User: The target is a NUDIX hydrolase from Edaphocola.

Target sequence: MSTLFNVRVYGIVINEQQEVLLSEEQYGKHHFVKFPGGGLDYGEGAIECIHREFEEELCLRIKHCTHFYTTDFFQKSMMDDTQIISIYYIVELEEGQEIPAHSDTGILYFHPINESLESKLSLPIDKVVGRMLENKV

Starting nanobody, numbered sequentially rather than by an antibody scheme: QVKLQESGGGLVQPGGSLRLSCASSVPVSRFIGTGWYRQAPGKQRELVAGITSKGRAKYADSVKGRFTISRDDAKNTVFLQMNSLTTEDTAVYYCNAYRVRLGGIEDYWGQGTQVTVSS

The two are predicted to dock like this:
């Protein structure tokens, strides 16, 4: 049986209080706290993807983004029979925008970048990213 | 080279309606977002309405419920239906589109169309 890839692109938004934007989402019976983002569409690059996802999901325009991390170990989807590659960008938003309380898929809020961040995040790869952020702050 | 051409501006009485059009020289589906900004004399340019490649719309608080943005991908055109106009809506209206390419964000602007709401 062939195994398909599913490429995901996520944005890490850090405010002046050293808090990171999280999305609390429900998919069927699964509940997740994760970084905002989504799947890469055919015909776009990863940076195009994160700009599109932030506009569509959050109504937020990105000023600048910088690559942070791409998964370097095997990650199987919990939702379907695909292998996931996750790409994370540090995202700087254009000024003068308000973060909505809700996205298309969930509730948005800022969480401190401290020792509790890893446990707050639901997925193993997001926990790795959370730990990376704790070490760089 | 991307070109945006606005049309549909003009003089209208308070309470009236206008429909602005923005024709794009390339498919509007190539843009992450398209929309309308306006600038009144002595004021900064402000977002009026935006619409994404998947058809999600956003509006400034001052126009919610009165203005509707839409797009017609077959005609490569974005529309702004403006109802219940007031003198506060008097401004030059600019079509905007953006996408991301190697080298960053590419913003495109039309030349603007005047909307004047006056008794």
């Amino acid at each position: 049986m062939s195994t398909l890839f599913n490429v995901r692109v996520y944005g890490i938004v850090i405010n002046e209080q050293q808090e990171v934007l999280l999305s609390e989402e429900q998919y069927g019976k699964h509940h997740f706290v994760k970084f905002p983002g989504g799947g890469l569409d055919y015909g776009e690059g990863a940076i195009e993807c994160i700009h599109r996802e932030f506009e569509e999901e959050l109504c937020l325009r990105i000023k600048h983004c910088t690559h942070f991390y791409t998964t370097d170990f095997f990650q199987k989807s919990m939702m379907d029979d695909t292998q996931i590659i996750s790409i994370y960008y540090i995202v700087e938003l254009e000024e003068g925008q308000e973060i909505p309380a809700h996205s298309d898929t969930g509730i948005l809020y800022f969480h401190p970048i401290n020792e509790s961040l890893e446990s707050k995040l639901s997925l193993p790869i997001d926990k790795v990213v959370g730990r990376m952020l704790e070490n760089k702050v | 080279q991307v070109k945006l051409q606005e049309s549909g501006g003009g003089l209208v009485q308070p309470g009236g309606s206008l429909r602005l059009s923005c024709a794009s020289s390339v498919p509007v589906s190539r843009f992450i977002g398209t929309g309308w900004y306006r600038q009144a004399p002595g004021k900064q340019r402000e977002l009026v309405a935006g619409i994404t490649s998947k058809g999600r719309a956003k509006y400034a608080d001052s126009v919610k419920g009165r203005f509707t943005i839409s797009r017609d991908d077959a005609k490569n055109t974005v529309f702004l239906q403006m109802n219940s106009l007031t003198t506060e809506d008097t401004a030059v209206y600019y079509c905007n589109a953006y996408r991301v390419r190697l080298g960053g964000i590419e913003d495109y602007w039309g030349q603007g169309t005047q909307v004047t709401v006056s008794s």

None of these binders has been made or tested; all structures and binding effects are predictions.

In the binder, I32 of CDR1 rests against target H51 and E55, while K54 of CDR2 forms a salt bridge with target E56 and lies near the like-charged R52. Would I regret ordering I32S with K54H, binding-wise?

Expert: Probably; predicted binding gets much worse, and no reliable pose emerges. Serine offers little surface to the target helix, and histidine is a shorter, mostly neutral partner for E56. Either could be responsible. The starting design remains the running best.

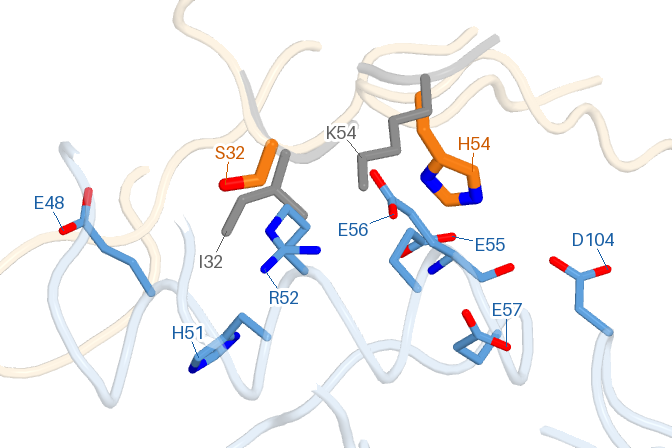
I32S and K54H laid onto the earlier pose near target H51, E55 and E56, with old side chains gray, new ones orange and target residues blue. Here and below, any dashes link polar atoms that lie close in one sampled model; the text goes by what most predictions agree on, which may be fewer bonds.

User: What would you expect I32N plus S53Y to do to binding strength? Binder I32 lies on target H51 and E55, and S53 just grazes target R52 and E56.

Expert: Probably weaken it greatly; the variant has no dependable modelled pose. Polar asparagine may replace isoleucine's packing poorly, or tyrosine may crowd the helix, but this pair cannot separate the two.

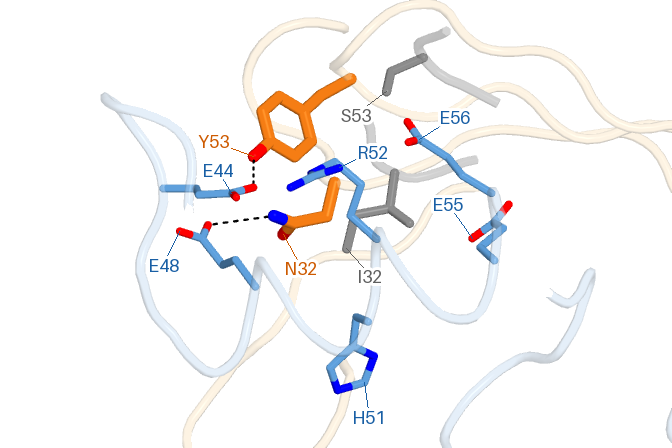
I32N and S53Y beside target H51, R52, E55 and E56.

User: Does the binder bind better with T52Y and R101D? Its T52 sits against target E55 and E56, while R101 in CDR3 makes no lasting contact.

Expert: No, it is predicted to bind far worse, with no convincing placement. Tyrosine may be too large for threonine's space, and the added negative charge may be unwelcome near an acidic surface.

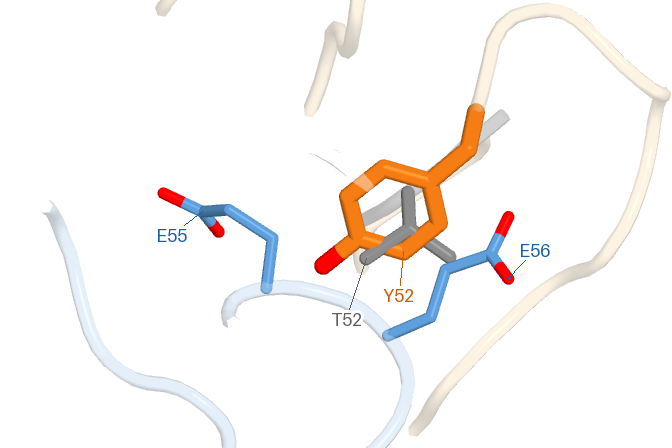
T52Y beside target E55 and E56.

User: Do R56Y and D107Q make the association less stable? Binder R56 hydrogen-bonds to the backbone of target E56 and pairs with D104, while binder D107 pairs with target R61.

Expert: Yes, much less stable in the prediction, which settles on no clear pose. Both edits remove a charge that complements the target, so lost salt bridges are a plausible cause.

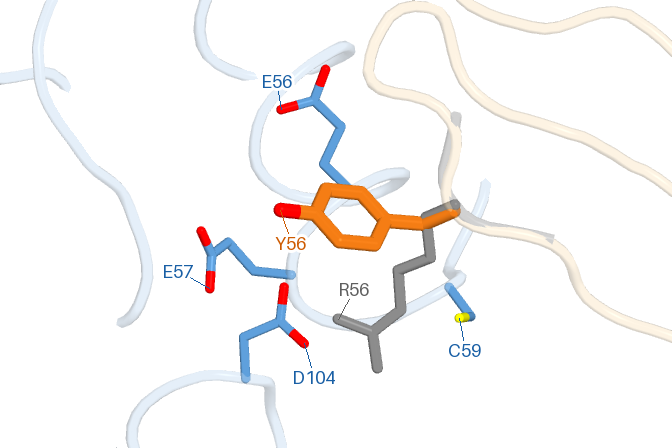
R56Y laid onto the earlier pose near target E56, E57 and D104.

User: Would I regret ordering K54H with R56Y? These binder residues form salt bridges with target E56 and D104, respectively.

Expert: Probably; expected binding falls sharply, and the pose is uncertain. CDR2 likely needs positive charge to meet these carboxylates, although neither edit appears alone.

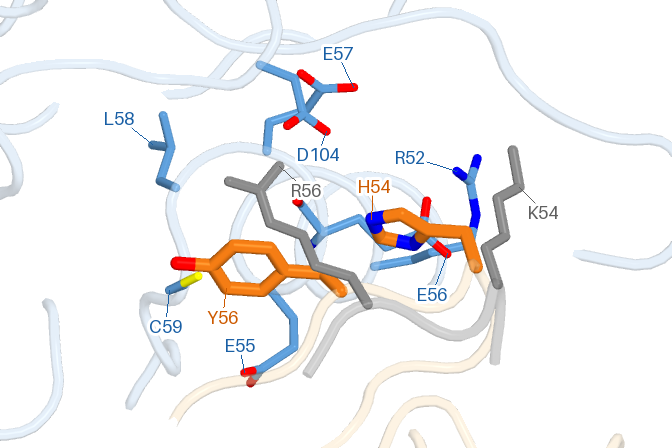
K54H and R56Y laid onto the earlier pose near target E56, E57 and D104.

User: What should I32L with T52L do to binding strength? Binder I32 contacts target H51 and E55, and T52 contacts E55 and E56.

Expert: Probably weaken it severely, as no trustworthy pose is predicted. Leucine keeps position 32 hydrophobic but moves the branch point, and it adds bulk at 52. Shape may matter here as much as hydrophobicity.

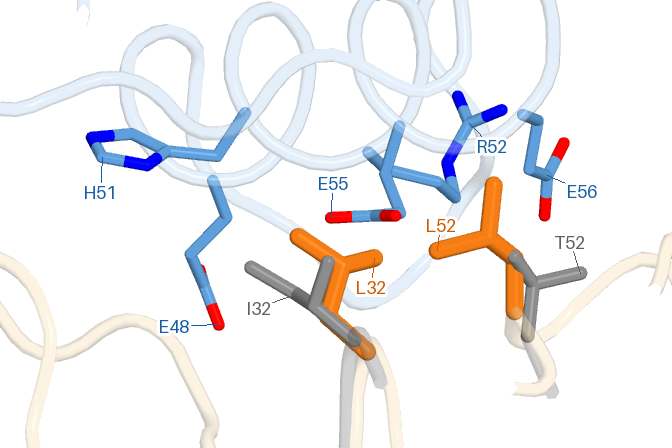
I32L and T52L near target H51, E55 and E56.

User: Does the binder bind better with L102F and G104I? Neither CDR3 residue touches the target consistently.

Expert: Yes, predicted binding is better, and this becomes the running best. The new side chains also lack steady contacts. Elsewhere, binder N96 gains a hydrogen bond to target R61 and V100 reaches target I47, while I105 leaves target K63. The effect may be indirect, perhaps because replacing a flexible glycine helps set the loop's shape, but neither edit can take sole credit.

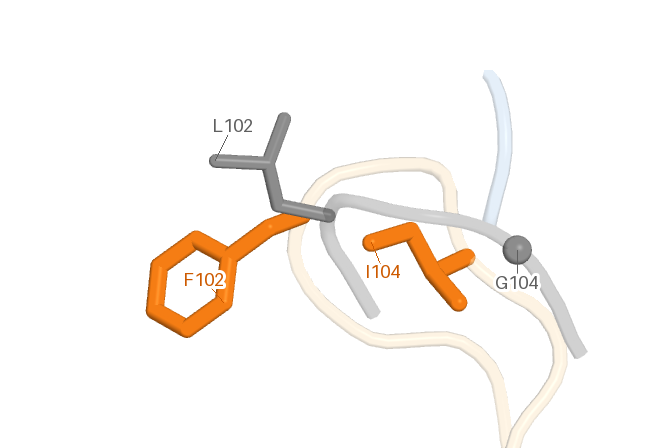
L102F and G104I, with no target residue close enough to be drawn.

User: On that running best, do S53N and V100F make the association less stable? Binder S53 brushes target E56, and V100 nestles against I47, E48 and H51.

Expert: Yes, the computed association is far less stable, without a well-defined pose. Phenylalanine may overfill the spot that valine occupies on the helix, though S53N could contribute.

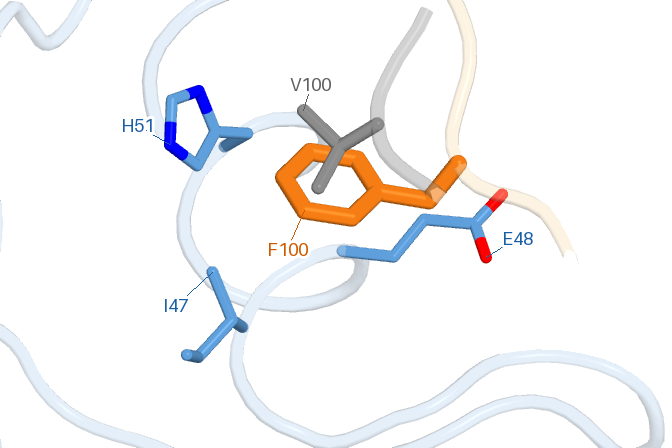
V100F beside target I47, E48 and H51.

User: Are I105T and E106L edits I'd regret ordering? Binder I105 leans on target H51, and E106 has no stable contact.

Expert: Probably; predicted binding gets worse. T105 only skims target H51 and R61, and L106 makes no steady contact. The binder also loses N96's hydrogen bond to R61 and V100's packing on I47. A smaller, more polar residue at 105 may support the loop less well.

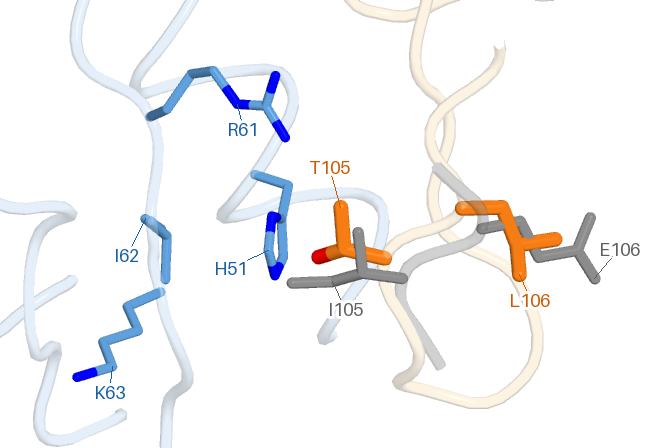
I105T and E106L near target H51, R61 and K63.

User: What would you expect from K58R with Y98E? Binder K58 forms a salt bridge with target E55 and touches C59. Binder Y98 hydrogen-bonds to E55 and lies against both it and R61.

Expert: Probably much weaker binding, with no credible modelled pose. Y98E trades a ring and a hydrogen-bond donor for a negative charge that could repel E55. Arginine keeps the charge at 58, but its broader tip might also fit poorly.

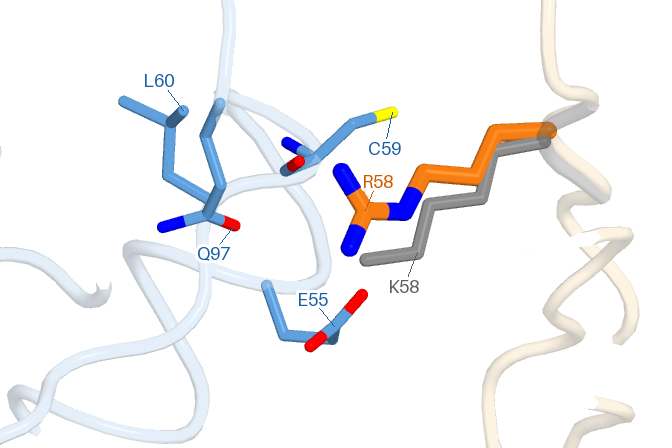
K58R laid onto the earlier pose near target E55, C59 and Q97.

User: Does the binder bind better with I32V and Y98G? Its I32 meets target H51 and E55, and Y98 spans E55 and R61.

Expert: No, far worse by prediction, and the binder cannot be placed reliably. Valine trims one carbon while glycine removes a whole side chain, so I suspect Y98G more, though both could loosen the packing around E55.

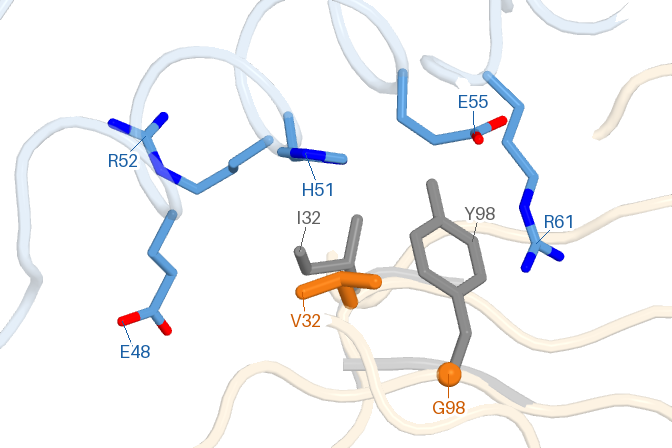
I32V and Y98G laid onto the earlier pose near target H51, E55 and R61.

User: Do T52S and S53Y make the association less stable? Binder T52 touches target E55 and E56, and S53 scarcely reaches E56.

Expert: No, predicted stability is about the same, so the running best stands. S52 packs only against E55, while Y53 lies on target R52 and E56 and hydrogen-bonds to E56. Binder V100 loses target I47, so gains and losses may cancel. Tyrosine can fit at 53 here, which casts suspicion on I32N in the earlier pairing, although the backgrounds differ.

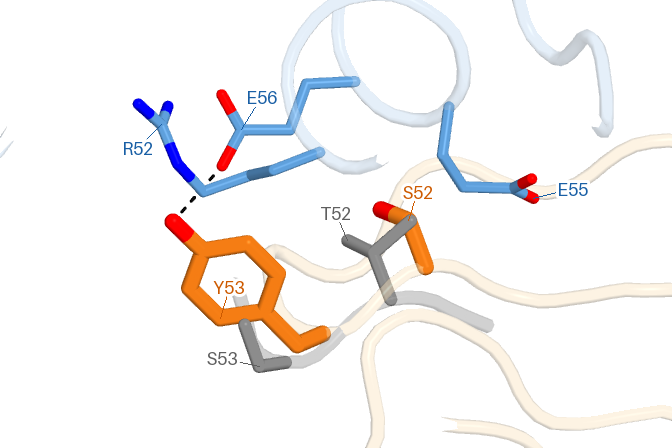
T52S and S53Y beside target R52, E55 and E56.

User: Would I regret ordering S53K with Y98V? Binder S53 has only a glancing contact with target E56, whereas Y98 hydrogen-bonds to E55 and packs against R61.

Expert: Probably; predicted binding drops steeply, leaving no firm pose. Like glutamate and glycine, valine supplies neither tyrosine's ring nor its hydroxyl. That suggests Y98 matters, though each replacement comes with another edit.

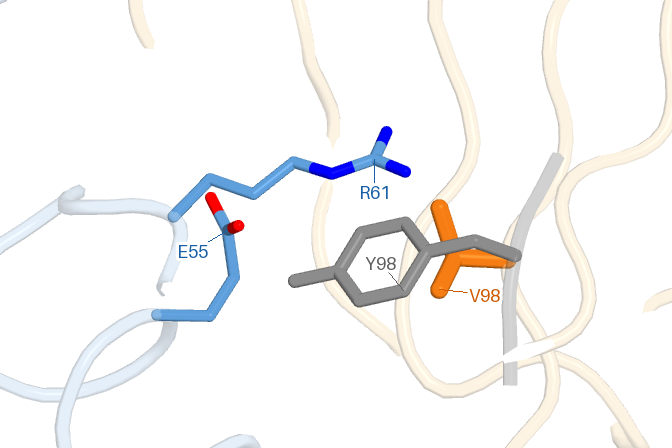
Y98V laid onto the earlier pose near target E55 and R61.

User: What should V28I with T52S do to binding strength? Binder V28 in CDR1 has no persistent contact, and T52 rests on target E55 and E56.

Expert: Probably strengthen it, making this the new running best. I28 makes no steady contact, and S52 keeps E55. Binder R56 now packs against target P100 and hydrogen-bonds to the H102 backbone, while K58 exchanges its E55 salt bridge for a hydrogen bond to target Q97. The smaller serine may let CDR2 settle toward that target loop, but it brings no gain alongside S53Y, so V28I may matter too.

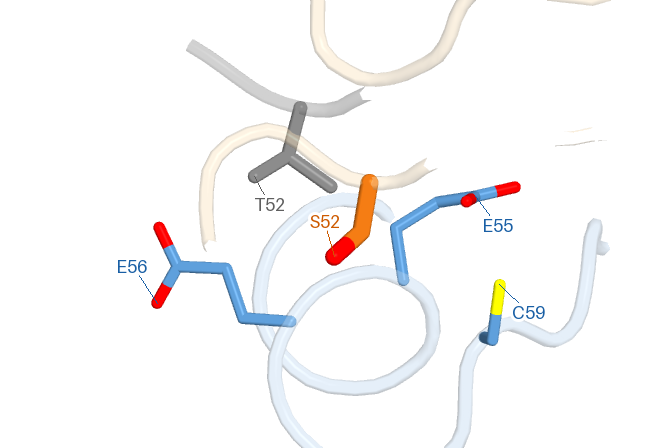
T52S beside target E55, E56 and C59.

User: From there, does the binder bind better with S52T and K58N? Its S52 touches target E55, while K58 lies against C59 and hydrogen-bonds to the C59 backbone and to Q97.

Expert: No, it is expected to bind much worse. T52 still touches E55, but N58 keeps only the packing on C59. Binder R56 loses target P100 and H102, and framework K64 loses a salt bridge with target E98. Threonine is tolerated in earlier designs, so the combination may be what weakens the hold on this loop.

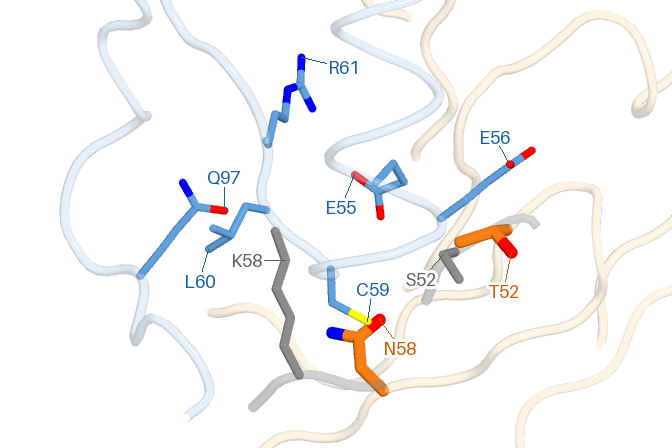
S52T and K58N near target E55, C59 and Q97.

User: Do S52Q and Y98G make the association less stable? Both binder residues lie against target E55, and Y98 also hydrogen-bonds to it and contacts R61.

Expert: Yes, far less stable as modelled, with no reliable pose. Glutamine may crowd position 52, as tyrosine and leucine may, but removing Y98 could explain the result by itself.

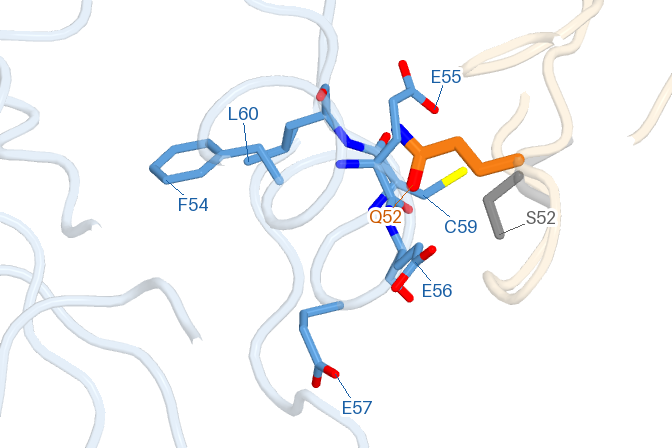
S52Q laid onto the earlier pose near target E55, E56 and C59.

User: Would I regret ordering K58N with R99T? Binder K58 contacts target C59 and Q97, and R99 in CDR3 has no regular partner.

Expert: No, predicted binding improves, and this becomes the running best. N58 packs against C59 and hydrogen-bonds to the backbones of target C59 and E98, although binder R56 loses its packing on P100. T99 has no steady contact. Asparagine's amide suits exposed backbone, yet the same edit fares badly with S52T, so any benefit seems to depend on S52, R99T or both.

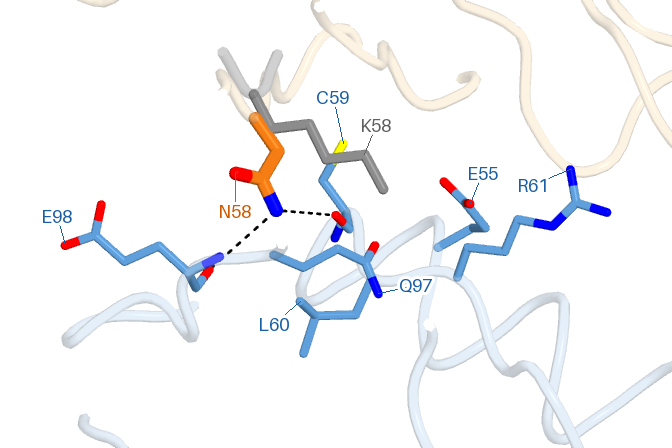
K58N near target C59, Q97 and E98.

User: What would you expect I51V with N96I to do to binding strength? Binder I51 only grazes target C59, and N96 hydrogen-bonds to target R61.

Expert: Probably weaken it, so the running best stays. V51 still grazes C59, while I96 hardly reaches R61. Isoleucine's side chain cannot accept a hydrogen bond from arginine, which likely explains the decline, though I51V is not ruled out.

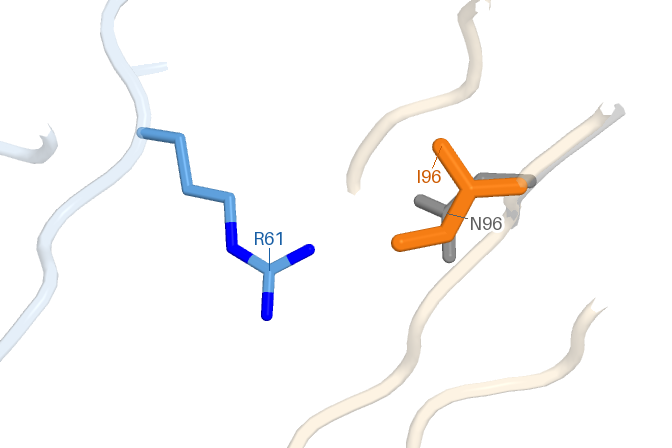
N96I beside target R61.

User: Which design is best overall, and what does this target want?

Expert: The best carries V28I, T52S, K58N, R99T, L102F and G104I. It is predicted to bind far better than the start, with moderate confidence in its interface.

Final sequence: QVKLQESGGGLVQPGGSLRLSCASSVPISRFIGTGWYRQAPGKQRELVAGISSKGRANYADSVKGRFTISRDDAKNTVFLQMNSLTTEDTAVYYCNAYTVRFGIIEDYWGQGTQVTVSS

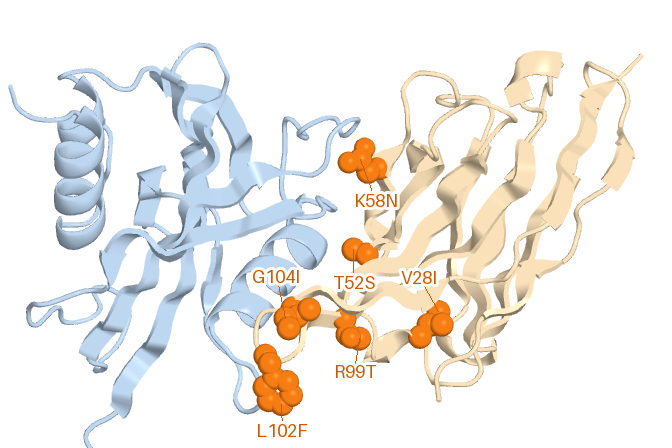
The whole final complex, with the target pale blue, the binder pale orange and side chains that differ from the start as orange spheres.

Since the edits come in pairs, preferences at single positions are inferences. On the target's helix, the predictions favor compact, branched hydrophobic side chains: binder I32 against H51 and E55, V100 against E48 and H51, and I105 against H51. They also favor an aromatic hydrogen-bond donor, binder Y98, between target E55 and R61, with binder N96 and D107 supplying a hydrogen bond and a salt bridge to R61.

Around the acidic helix end and nearby loops, they favor positive charge: binder K54 for target E56, R56 for D104 and K64 for E98. A small serine at binder 52 and asparagine at 58, which meets target backbone, work in the company of T99. Binder I28, T99, F102 and I104 belong to favorable pairs without steady contacts of their own, so loop shape may matter too.

The predictions argue against large residues at binder 52 or 100, replacing I32 or Y98, shrinking I105, combining T52 with N58, and removing the charged or polar partners of target E56, R61 and D104.